Designing a minibinder against a Hungatella LytTr domain protein

The target was a LytTr DNA-binding domain protein from Hungatella, possibly a single domain of a longer chain. The site took in its C-terminal helix, the largely hydrophobic tail beyond it, and a neighbouring strand.

The target sequence was: MVYNMDDICFLESYDRKTSLVLGKKKIRVKARLDVEEQRLSSYHFVRINQYNLINMLQIRSMEGDEIHMANGEKLYISSSRRKLFMEKYRKFAQENFSVV

The starting binder, with 93 residues and three helices, was: SVDVKKMNRGERFRAAKALIEKMLKIIQNFERALDAGDKKAARRYLEELKRVNKIYLEVLFEFLIVATKKDQAEVIKETMKLKKRAAEATARL

All structures and outcomes here were predicted computationally, and none was tested at the bench. Each candidate was made from the best design so far, the parent, and compared with it. Substitutions always refer to the binder.

The first candidate, K25->S in helix 1, was about as good a predicted binder as the parent. Neither lysine nor serine kept any regular contact with the target, and the substitution was not retained.

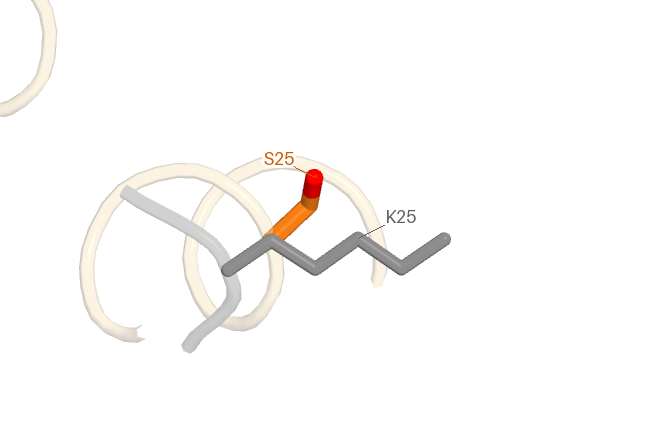
K25->S is shown with the old side chain gray and the new one orange, while target residues, blue in close-ups, are too distant to appear. Each close-up shows one of several predicted models, with close polar atoms joined by dashes; a bond that most other predictions lack is treated as absent in the text.

A15->L, also in helix 1, left predicted binding essentially unchanged. The alanine had no lasting contact with the target and the larger leucine found none, so the parent stayed.

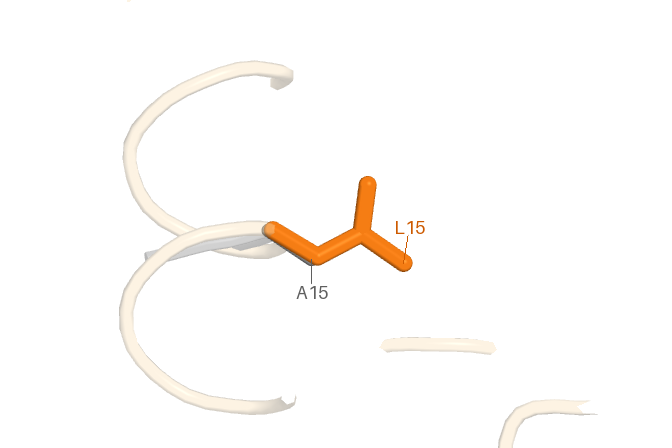
A15->L is shown with no target residue near enough to draw.

L57->T in helix 2 gave a poorer predicted binder. The leucine had lain against target Q94 and S98, where the helix runs into the tail, whereas threonine reached only S98. The shorter, more polar side chain probably covered this junction less well. L57 was kept.

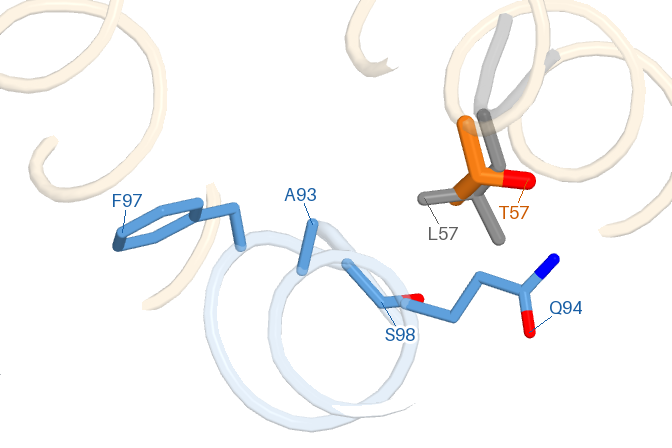
L57->T is shown beside target A93, Q94, F97 and S98.

The next candidate combined K50->W and L64->A in helix 2 with M80->L in helix 3, and was a much poorer predicted binder. In the parent, K50 rested on target V100, L64 sat against target Y89 and F97, and M80 grazed target N96 and F97. The candidate could not be placed reliably on the target, so its contacts were unknown. Removing a leucine from beside aromatic rings was a plausible cause, but its effect could not be separated from the other substitutions.

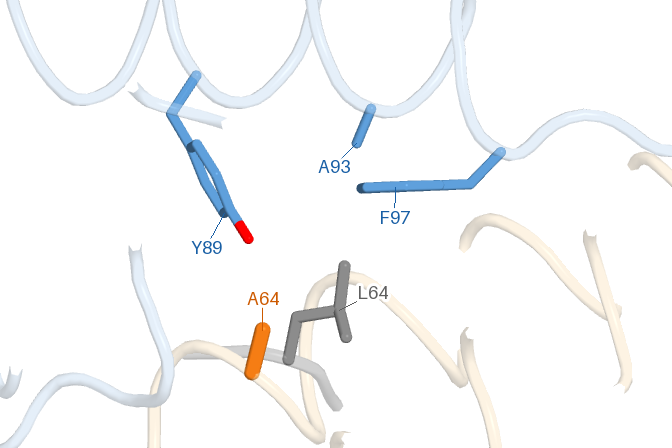
L64->A is shown with target Y89, A93 and F97.

With L34->I in helix 1, the design was neither a better nor a poorer predicted binder. Neither isomer engaged the target consistently, and the starting design remained the parent.

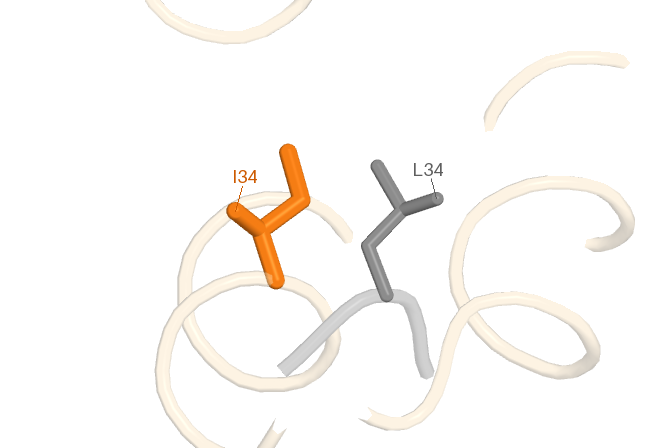
L34->I is shown with no target residue in range.

L57->V, L64->A and I65->F, all in helix 2, together made a far poorer predicted binder. The original side chains had formed a hydrophobic strip, with L57 on target Q94 and S98, L64 on target Y89 and F97, and I65 on target M62 and M86. No dependable arrangement of the complex emerged after the change. This added to the suspicion around L64->A, although shortening L57 had already proved costly on its own.

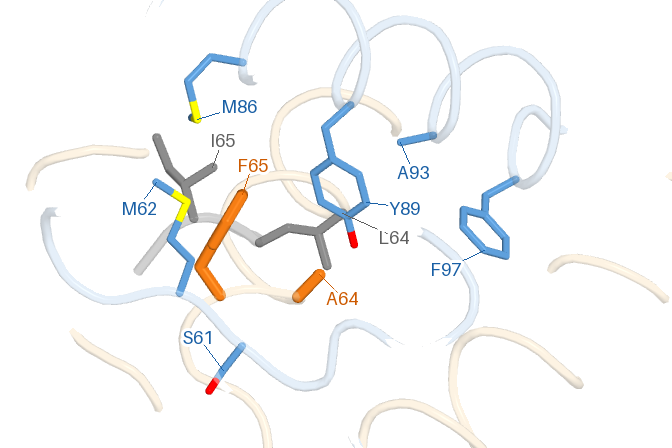
I65->F and L64->A are shown among target S61, M62, M86, Y89, A93 and F97.

Y56->F in helix 2 came out level with the parent as a predicted binder. The tyrosine had no persistent target contact, while phenylalanine, lacking the hydroxyl, settled against target V99. That hydrophobic contact made no evident difference by itself, and the candidate was set aside.

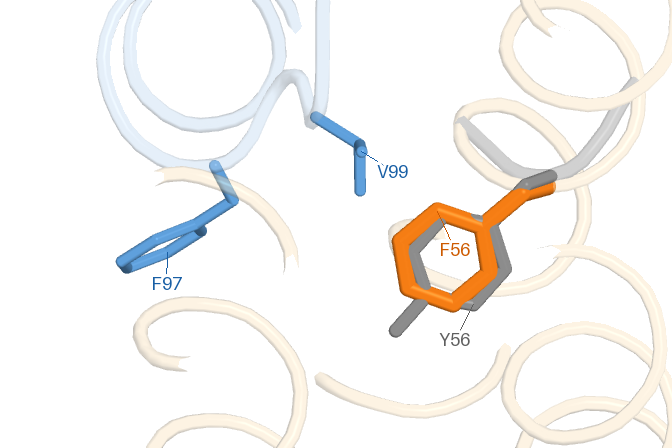
Y56->F is shown near target F97 and V99.

Combining L46->M and I65->F in helix 2 with A86->L in helix 3 produced a poorer predicted binder. Position 46 only brushed target V100 with either side chain. F65 kept the contacts with target M62 and M86 and added Y89, and binder L86 pressed against target V99 and V100, which the alanine had hardly reached. The added contacts did not explain the decline, and no single substitution could be blamed.

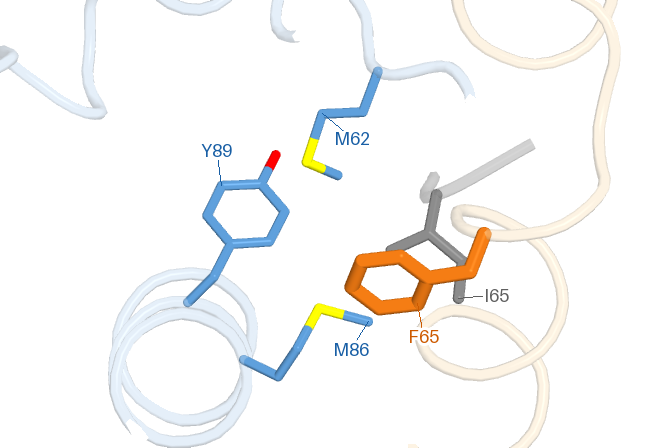
I65->F is shown against target M62, M86 and Y89.

N53->F in helix 2 yielded a much poorer predicted binder. The asparagine had hydrogen-bonded to target S98 and the backbone of V99 while lying against V99 and V100. With phenylalanine there, the binder had no well-defined position on the target. Even a hydrophobic tail has polar backbone groups that need partners, which an amide can supply and a phenyl ring cannot. Losing those bonds, perhaps along with crowding by the ring, was the likely cause.

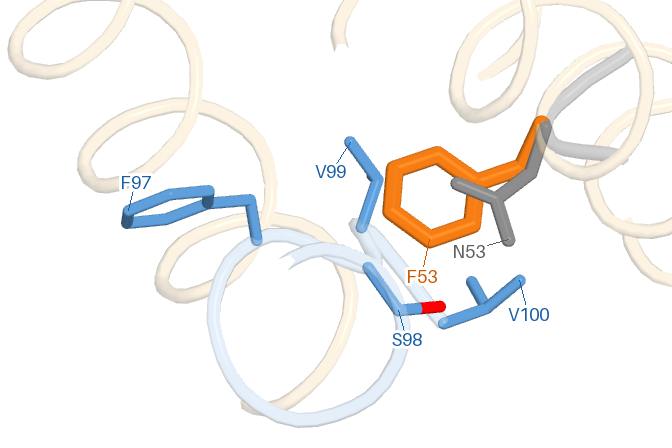
N53->F is shown with the candidate laid onto the parent's pose, beside target F97, S98, V99 and V100.

L49->A and Y56->F in helix 2, together with K69->E in helix 3, gave a much better predicted binder. A49 still touched target V100, as the leucine had, and F56 again met target V99. K69 had held a positive charge close to target R60, whereas glutamate stayed against that arginine and formed a salt bridge. Elsewhere, binder K83 gained a hydrogen bond to the backbone of target S98. Turning repulsion into attraction was the most appealing explanation, since Y56->F alone had done little, but neither K69->E nor L49->A was tried singly. All three were carried forward in the new parent.

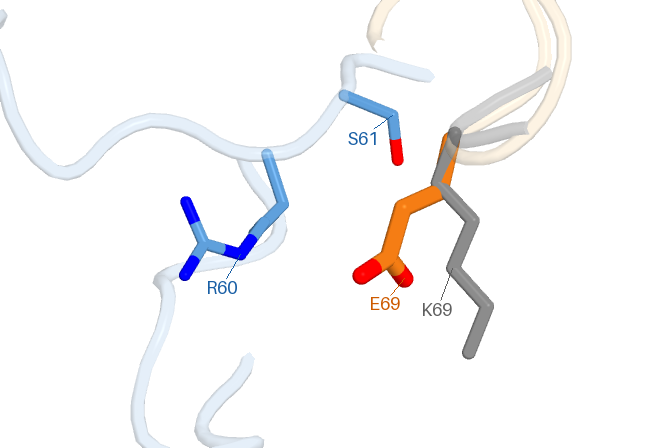
K69->E is shown with target R60 and S61.

A candidate carrying A49->M in helix 2 and T79->V and A86->M in helix 3 roughly matched this parent as a predicted binder. Both methionines lay against target V99 and V100, where A49 had touched only V100 and A86 had skimmed the pair. V79 met target F97 just as the threonine had. Meanwhile, binder K50 lost target V100, binder F56 lost target V99, and binder K83 lost its bond to the target S98 backbone. The extra bulk seemed to trade some tail contacts for others, and none of these substitutions was kept.

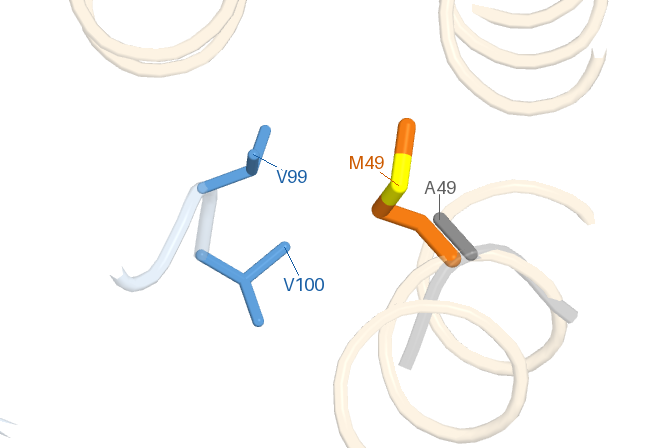
A49->M is shown next to target V99 and V100.

F56->I in helix 2 turned the parent into a far poorer predicted binder. Isoleucine did not maintain the ring's contact with target V99, and the bond from binder K83 to the target S98 backbone disappeared. The V99 contact was unlikely to be the whole story, because tyrosine had also lacked it and had done as well as phenylalanine in the starting design. An aromatic ring here may have supported the binder's helices around the tail in a way that the smaller, beta-branched isoleucine could not.

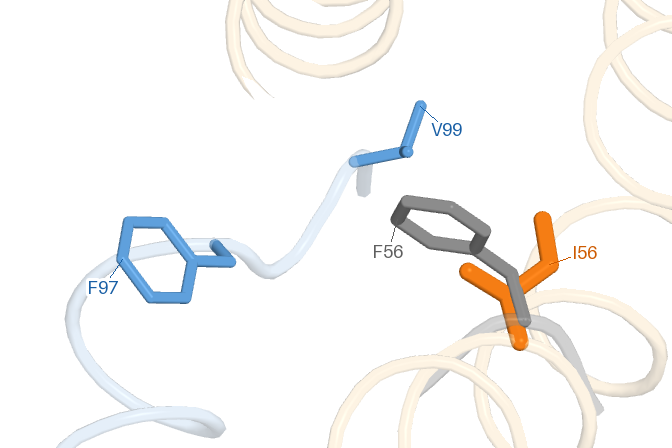
F56->I is shown with target F97 and V99.

After F61->G in helix 2, the design was a much poorer predicted binder. The phenylalanine had spread across M86, Y89 and R90 on the target helix, and glycine left only a glancing contact with R90. The loss of that broad packing surface probably accounted for the result, though glycine may also have loosened the binder's own helix.

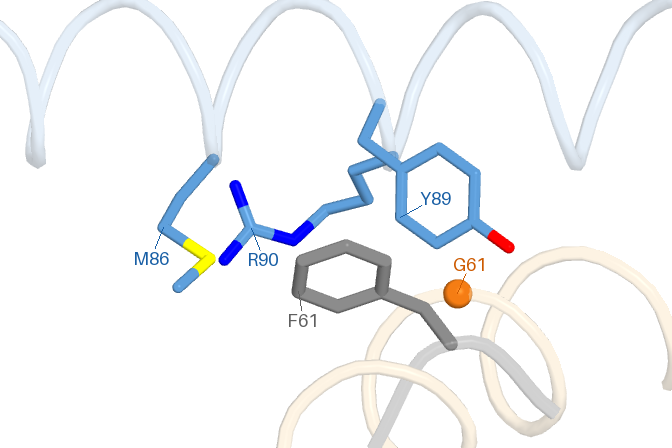
F61->G is shown facing target M86, Y89 and R90.

Q72->H in helix 3 made a better predicted binder. The glutamine had only marginal contact with target I59, R60, S61 and Y89. Histidine hydrogen-bonded to the backbone of target I59 and lay against R60, suggesting that its more rigid ring suited this spot by offering both a polar group and a flat face. Binder K5 also came close to the like charge of target R90, but the candidate improved nonetheless and became the parent.

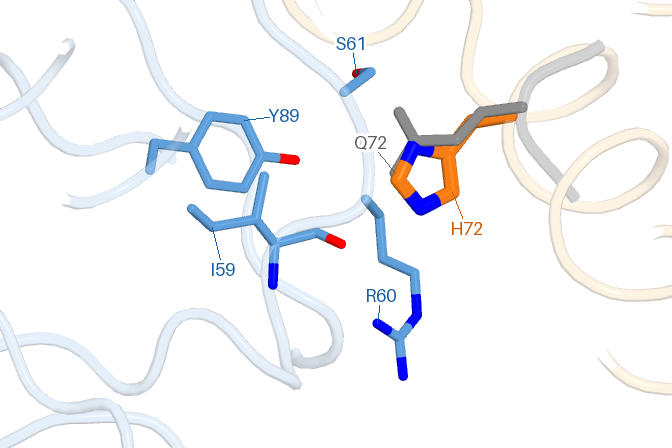
Q72->H is shown among target I59, R60, S61 and Y89.

K50->G in helix 2, with I76->Q and L82->P in helix 3, resulted in a far poorer predicted binder. Glycine scarcely reached target V100, on which the lysine had rested, and binder L46 and A49 lost their hold on that valine too. Q76 and P82 still touched target F97 and V99 respectively, like the residues they replaced. Binder T79 gained contact with target V99, and binder K5 was no longer near target R90. Glycine and proline both tend to destabilize helices, and glutamine put a polar group against an aromatic ring, so any of the three could have contributed.

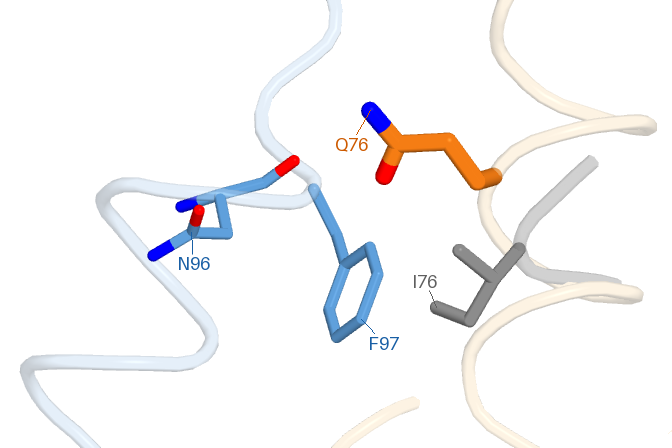
I76->Q is shown beside target N96 and F97.

The combination of L46->A, F56->R and L64->K in helix 2 was a much poorer predicted binder. In the parent, L46 had covered target V100, F56 target V99, and L64 target Y89 and F97. The candidate had no trustworthy placement from which to read contacts. Putting positive charges into hydrophobic parts of the interface was probably costly, although the shortening of L46 could not be ruled out as a cause.

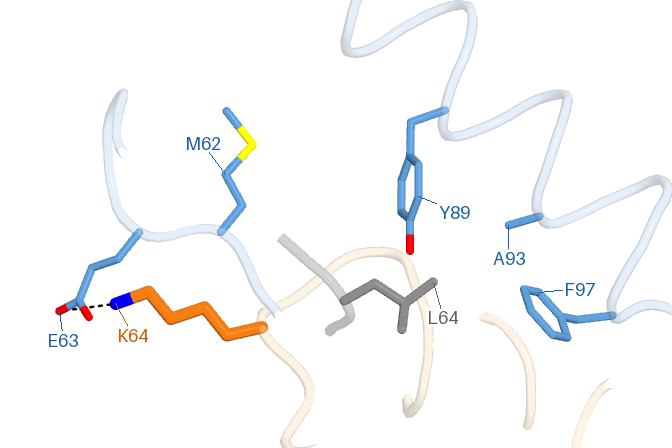
L64->K is shown with target M62, E63, Y89, A93 and F97.

The best design overall carried L49->A, Y56->F, K69->E and Q72->H. It was a much better predicted binder than the starting design, and its interface was modelled with confidence.

Its sequence was: SVDVKKMNRGERFRAAKALIEKMLKIIQNFERALDAGDKKAARRYLEEAKRVNKIFLEVLFEFLIVATEKDHAEVIKETMKLKKRAAEATARL

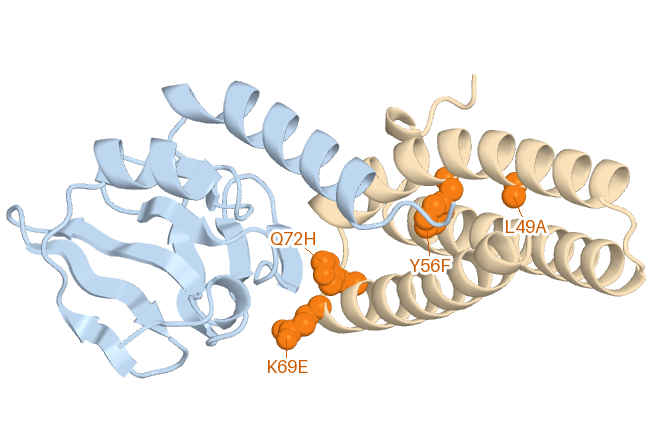
The whole final complex is shown with the target pale blue, the binder pale orange, and the side chains changed from the start as orange spheres.

Taken together, the predictions favored a hydrophobic cradle for the target's tail, with polar partners for its backbone. Binder L60, L64, I76, T79 and M80 surrounded target F97, binder M23, F56, L82 and K83 met target V99, and binder L46, A49 and K50 covered target V100. Within that cradle, binder N53 hydrogen-bonded to target S98 and the V99 backbone, and binder K83 to the backbone of target N96 and S98. Single substitutions supported an amide at binder position 53, an aromatic ring at 56, leucine over threonine at 57, and a large side chain such as phenylalanine at 61 against the target helix. The case for leucine at 64 rested on combined substitutions only.

At the edge of the site, the predictions favored histidine at binder position 72 by the target I59 backbone and, less certainly, an acidic residue at 69 near target R60. In the final model E69 still lay against that arginine, though their salt bridge was no longer evident, while binder E62 retained its salt bridge with target R90. The predictions argued against trimming the side chains at binder positions 57 and 61 or replacing N53 with a bulky hydrophobe. From combined substitutions, they also cautioned against charges in the hydrophobic face and glycine or proline within the helices, and showed no advantage in simply adding bulk around the target's terminal valines.